Client: An arginine on one helix of my target, a bacterial peptidase, is surrounded by acidic and hydrophobic side chains from my nanobody.

The target is: MIRNFRSRTLRRLMERGEARRIHPQHRARVRDILVRLNASATPDDMNLPGFRLHPLKGEQAGYWAVTVSANWRVIFRFEEGHAADVDYLDYH

The starting nanobody is: EVQLVESGGRLVRTGGSLRLSCAASGFTDSIGMMGWFRQAPGKEREVVAAIERSDGFTWHADFVKGRFTISRDNAKNTVYLQMNSLKPEDTAVYYCAASKKFLVILEEDYDYWGQGTQVTVSS

The predicted pose of the binder on its target:
Amino acid sequence: MIRNFRSRTLRRLMERGEARRIHPQHRARVRDILVRLNASATPDDMNLPGFRLHPLKGEQAGYWAVTVSANWRVIFRFEEGHAADVDYLDYH
Amino acid sequence: EVQLVESGGRLVRTGGSLRLSCAASGFTDSIGMMGWFRQAPGKEREVVAAIERSDGFTWHADFVKGRFTISRDNAKNTVYLQMNSLKPEDTAVYYCAASKKFLVILEEDYDYWGQGTQVTVSS
Repeated sequence: MIRNFRSRTLRRLMERGEARRIHPQHRARVRDILVRLNASATPDDMNLPGFRLHPLKGEQAGYWAVTVSANWRVIFRFEEGHAADVDYLDYH
Repeated sequence: EVQLVESGGRLVRTGGSLRLSCAASGFTDSIGMMGWFRQAPGKEREVVAAIERSDGFTWHADFVKGRFTISRDNAKNTVYLQMNSLKPEDTAVYYCAASKKFLVILEEDYDYWGQGTQVTVSS
């Protein structure tokens, strides 16, 4: 399950169904990522075709990323079997 | 309260098609997601497909992708499951379910359940 969001945009989507702050071409992909993440207990549960799951390093050590588009990622960490600090970042 | 009534389950031959319907009534404005689950004899109940009520986002389990399609008619408060290329392993009781949450596919996140409709696929 997802415990919390750093992204206000993703929190509003999950809690209220509000997608208007997400680029229209990304909305279905972001929803698919969040549905799978909410059903996940470990990072490996997100190792799905096309997600390009990979661990982050340095200051983001302990986080994982999956790909929304060429520049956009959903990142998260796992804590006690739950996804936490879920964020939606543009890596230009 | 929300009440869900499934219909359309019956006996069909392998390779056949079937459409299930789920009519929702009561305080349906609070529903974020509706879904289909199934339970085969001796198995745990599993998610088949789910749909968001407002934006129409659909999700399908990998074992039914390309064969089953969830859809909705919001004017009738009804959700459908179109089932094509049916196999004997699709034999199960099919349950309609609804949740106040968004983007959920786990049984524990669904608040309202129908009584189920039996689908039997013969060889």

Consultant: That is the target's Arg31, beside a hydrophobic patch that includes Met14, Leu34, Val35 and Ala39. Numbering is sequential along each chain, with no antibody scheme. All structures and outcomes here are computed predictions, untested by experiment.

Client: Does arginine in place of the binder's Glu52 leave binding unchanged?

Consultant: No, predicted binding falls sharply. Glu52, in CDR2, forms a salt bridge with target Arg31, and the mutant has no reliable pose. Like charges probably repel.

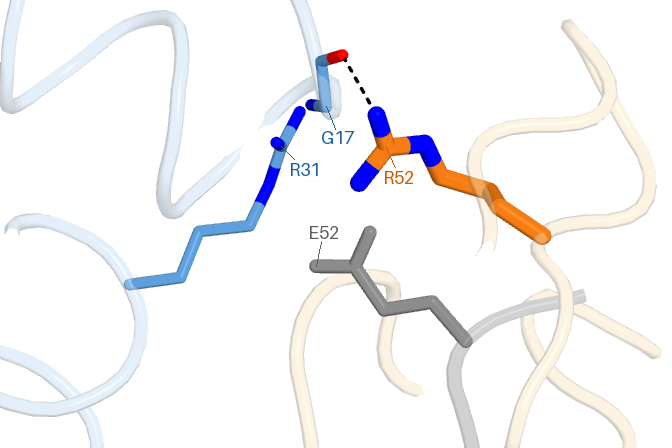
Arginine in place of Glu52 near target Gly17 and Arg31, with the old side chain gray, the new one orange and target residues blue. Here and below, any dashes link polar atoms that lie close in one sampled model; the text goes by what most predictions agree on, which may be fewer bonds.

Client: What happens with tryptophan in place of Leu103, in CDR3?

Consultant: Modelled binding decreases greatly. Leucine nestles among target Leu13, Met14, Arg31, Leu34 and Val35. Tryptophan yields no convincing complex, presumably because it is too bulky for that space.

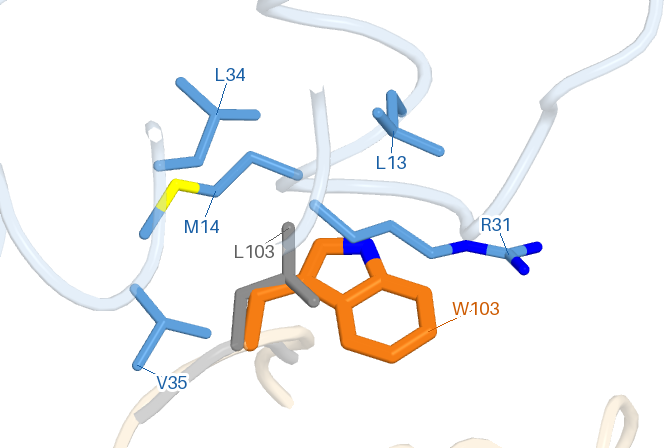
Tryptophan in place of Leu103, with target Met14, Leu34 and Val35.

Client: With lysine in place of Ile105, how well does it bind?

Consultant: Probably far less well. This CDR3 isoleucine rests on target Val35 and Ala39, which offer nothing to offset a charge. That may be why the mutant cannot be placed with confidence.

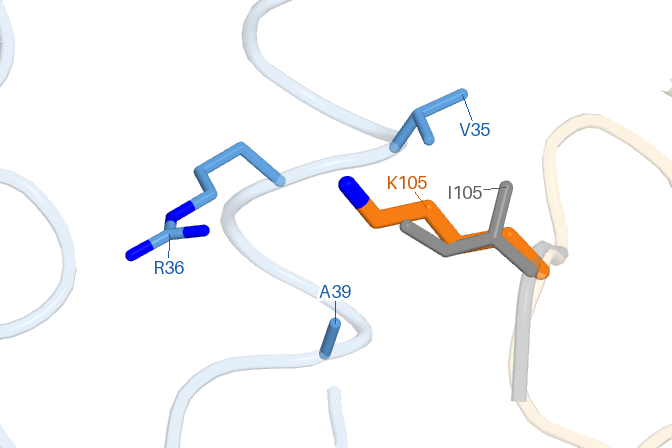
Lysine in place of Ile105, with target Val35 and Ala39.

Client: Were the binder to carry valine in place of Trp59, how would it fare?

Consultant: Likely on par with the start. Either side chain reaches target Val35 from CDR2, so the large ring seems dispensable.

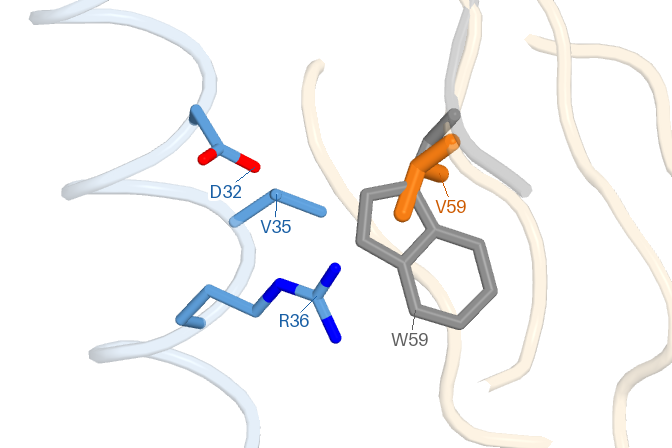
Valine in place of Trp59, with target Asp32, Val35 and Arg36.

Client: Does phenylalanine in place of Leu106 leave binding unchanged?

Consultant: No, it is predicted to go down. Both residues touch target Ala39 from CDR3, so the contacts don't explain the loss.

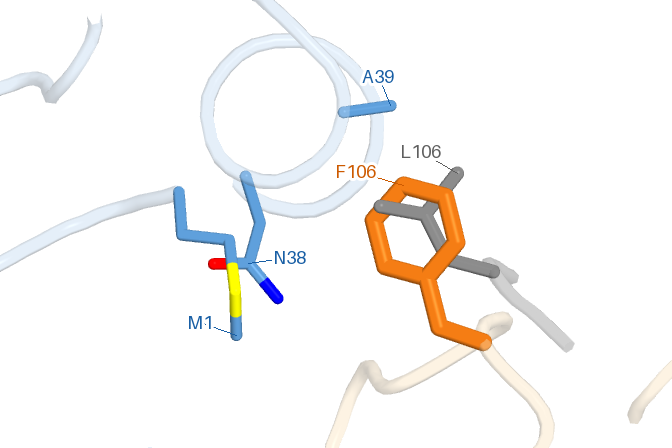
Phenylalanine in place of Leu106, with target Met1, Asn38 and Ala39.

Client: Suppose glutamine goes in place of Phe57. What happens?

Consultant: Expected binding drops steeply. The CDR2 ring lies across target Arg31, Asp32 and Val35, whereas glutamine gives no trustworthy pose. A broad aromatic face appears to matter here.

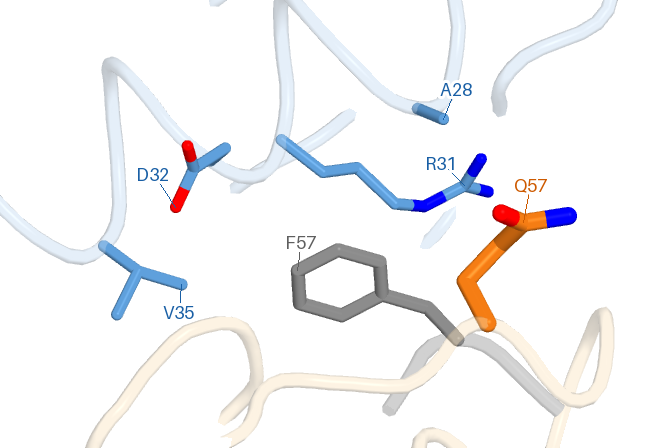
Glutamine in place of Phe57, with target Arg31, Asp32 and Val35.

Client: How well does it bind with tyrosine in place of Phe102?

Consultant: Probably about as well as before. This CDR3 ring covers target Met14, Glu15, Arg16 and Gly17. Tyrosine keeps all but Met14, and its hydroxyl brings no evident benefit.

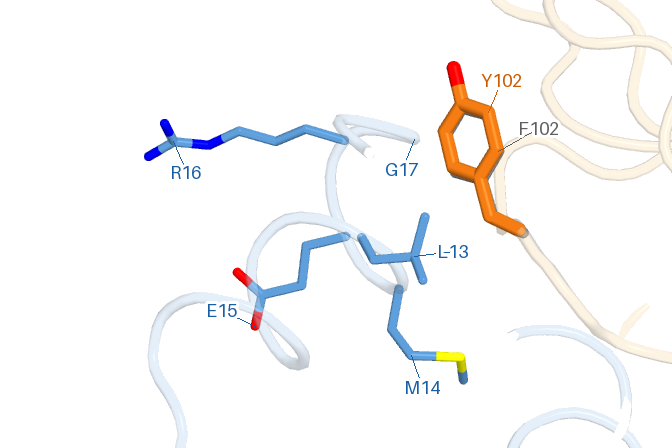
Tyrosine in place of Phe102, with target Leu13 through Gly17.

Client: How would histidine in place of Phe102 fare?

Consultant: Likely level with the start. Contact there narrows to target Arg16 and Gly17, and binder Glu52 loses its packing and salt bridge with Arg31. That suggests the bridge is not essential.

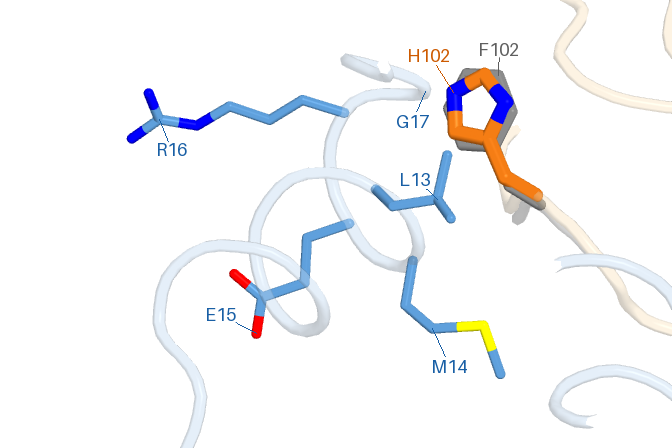
Histidine in place of Phe102, with target Leu13 through Gly17.

Client: Is binding unchanged with tryptophan in place of Glu52?

Consultant: No, computed binding goes down. Tryptophan trades the salt bridge for packing against target Leu13, Gly17 and Arg31. Binder Phe57 leaves target Val35 and gains Ala28, while binder Trp59 gains a hydrogen bond to Asp32. The new contacts apparently don't repay the lost charge and the rearrangement.

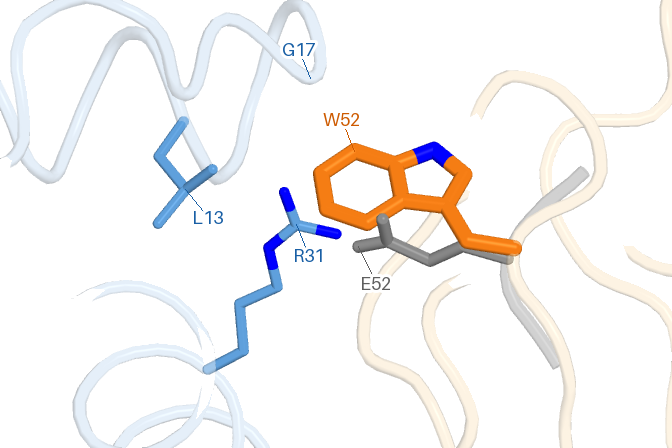
Tryptophan in place of Glu52, with target Leu13, Gly17 and Arg31.

Client: What happens if I put tyrosine in place of Phe57?

Consultant: Predicted binding increases, making this the best design so far. The ring still spans target Arg31, Asp32 and Val35, and now there is a hydrogen bond to Asp32. That plausibly outweighs the loss of a salt bridge between the binder's framework Asp62 and target Arg36.

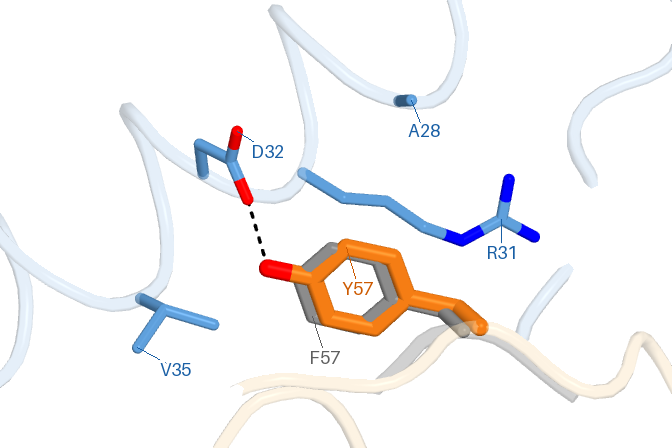
Tyrosine in place of Phe57, with target Arg31, Asp32 and Val35.

Client: Keeping Tyr57, how well does it bind with serine in place of Asp55?

Consultant: Probably better, so this swap is kept too. The CDR2 aspartate forms a salt bridge with target Arg31, which serine only grazes. Binder Glu52 also stops packing against Arg31, though their salt bridge remains. These contacts don't account for the gain.

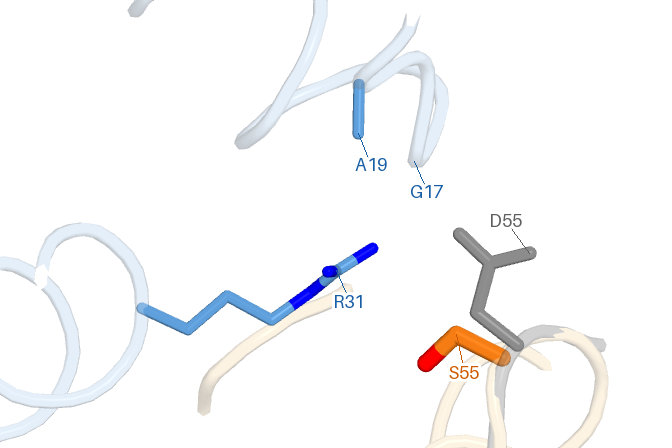
Serine in place of Asp55, with target Gly17, Ala19 and Arg31.

Client: How would arginine in place of Tyr57 compare with the best design so far?

Consultant: Likely far worse. Tyrosine supplies both packing and a hydrogen bond to target Asp32, while arginine leaves no dependable pose. It lacks the ring and may also repel target Arg31.

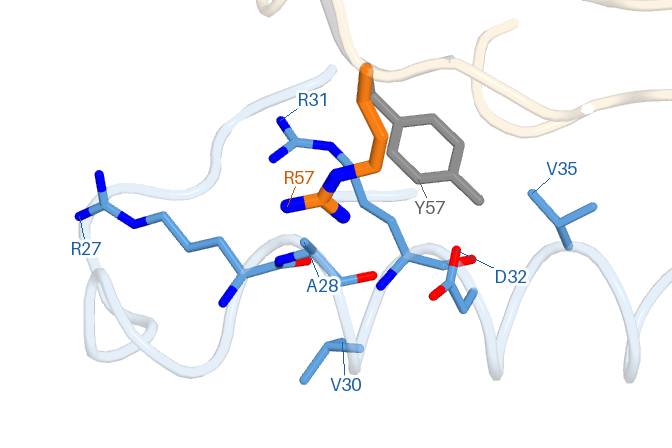
Arginine in place of Tyr57, laid onto the earlier design's pose, with target Arg31, Asp32 and Val35.

Client: Does glutamate in place of Tyr57 leave binding unchanged?

Consultant: No, modelled binding falls heavily, again with no credible complex. Neutral, positive and negative side chains all fare badly here, which points to the missing ring more than to charge.

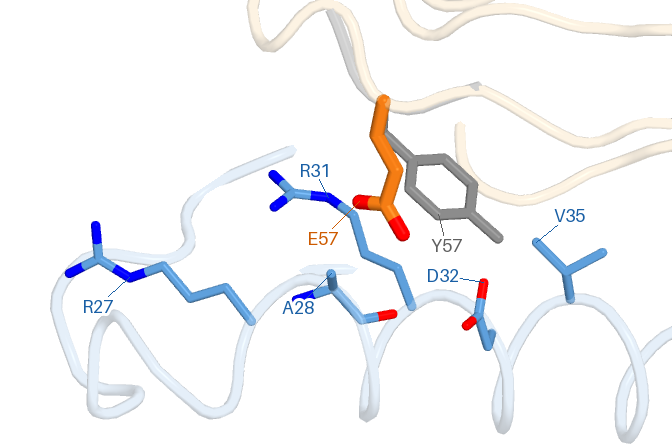
Glutamate in place of Tyr57, laid onto the earlier design's pose, with target Arg31, Asp32 and Val35.

Client: What happens with asparagine in place of Phe102?

Consultant: Binding is expected to increase, and the swap joins Tyr57 and Ser55. Ring contacts with target Glu15, Arg16 and Gly17 give way to a hydrogen bond to the backbone of Met14. The backbone of binder Leu103 also gains one to target Asn38, so a smaller residue may let CDR3 settle better.

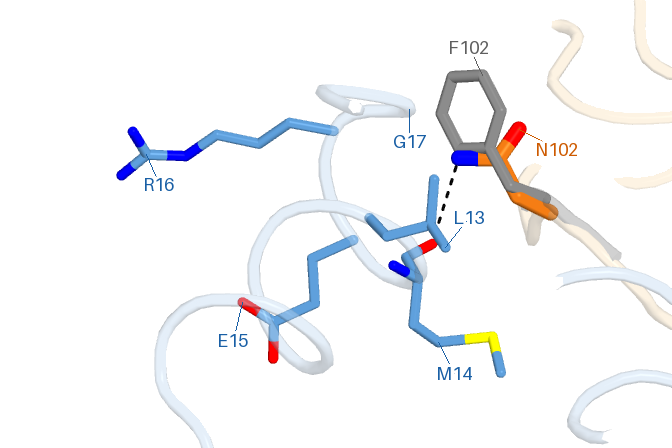
Asparagine in place of Phe102, with target Leu13 through Gly17.

Client: With aspartate back in place of Ser55, how well does that design bind?

Consultant: Probably less well, so serine stays. Aspartate restores packing and a salt bridge with target Arg31, which serine hardly reaches. Perhaps stripping water from another acid near binder Glu52 costs more than the bridge returns.

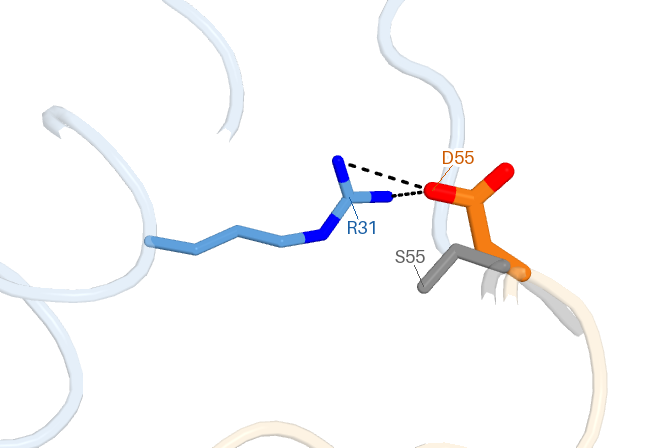
Aspartate in place of Ser55, with target Arg31.

Client: Were it to carry isoleucine in place of Asn102, how would it fare?

Consultant: Likely on par, and Asn102 remains. Isoleucine replaces the hydrogen bond with packing against target Leu13 and Met14, while binder Tyr57 loses touch with Val35. A compact side chain without a ring may matter more here than polarity.

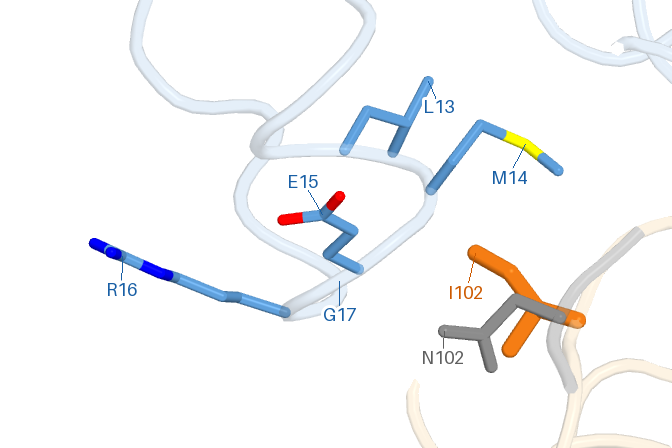
Isoleucine in place of Asn102, with target Leu13 through Gly17.

Client: Does phenylalanine in place of Ile105 leave binding unchanged?

Consultant: No, predicted binding goes far down. Phenylalanine keeps target Val35 but loses Ala39. Binder Leu106 shifts from target Ala39 to Met1, and binder Leu103 loses its hydrogen bond to Asn38. The extra bulk seems to displace the loop.

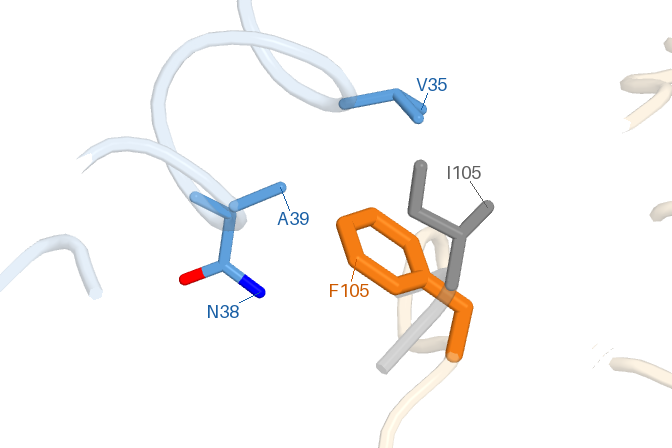
Phenylalanine in place of Ile105, with target Val35, Asn38 and Ala39.

Client: Which design is best overall?

Consultant: The one with Ser55, Tyr57 and Asn102. It is predicted to bind far better than the start, with a confidently modelled interface.

Its sequence is: EVQLVESGGRLVRTGGSLRLSCAASGFTDSIGMMGWFRQAPGKEREVVAAIERSSGYTWHADFVKGRFTISRDNAKNTVYLQMNSLKPEDTAVYYCAASKKNLVILEEDYDYWGQGTQVTVSS

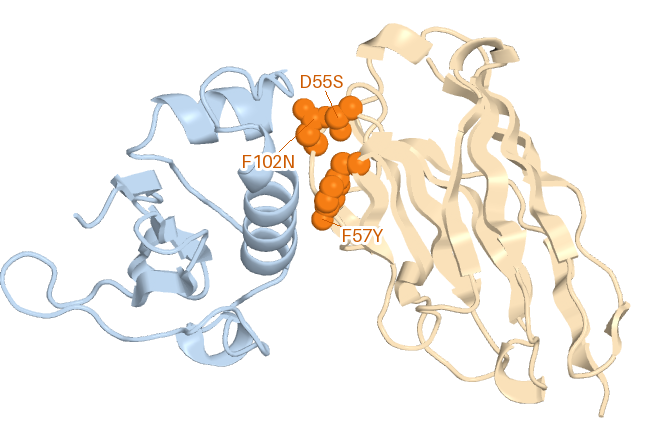
The whole final complex, with the target pale blue, the binder pale orange and side chains that differ from the start as orange spheres.

Client: So what does this target want from a binder?

Consultant: The predictions favor an aromatic ring at binder position 57, preferably tyrosine, lying over target Arg31 and Val35 and hydrogen bonding to Asp32. They favor aliphatic Leu103, Ile105 and Leu106 on the target's hydrophobic patch. Around Arg31, they prefer glutamate at binder position 52 and serine at 55, so an extra salt bridge is no guarantee of improvement. Position 102 suits compact asparagine or isoleucine, and 59 accepts valine as well as tryptophan.

They argue against arginine or tryptophan at 52, losing the ring at 57, lysine at 105, and bulky aromatics at 103, 105 or 106.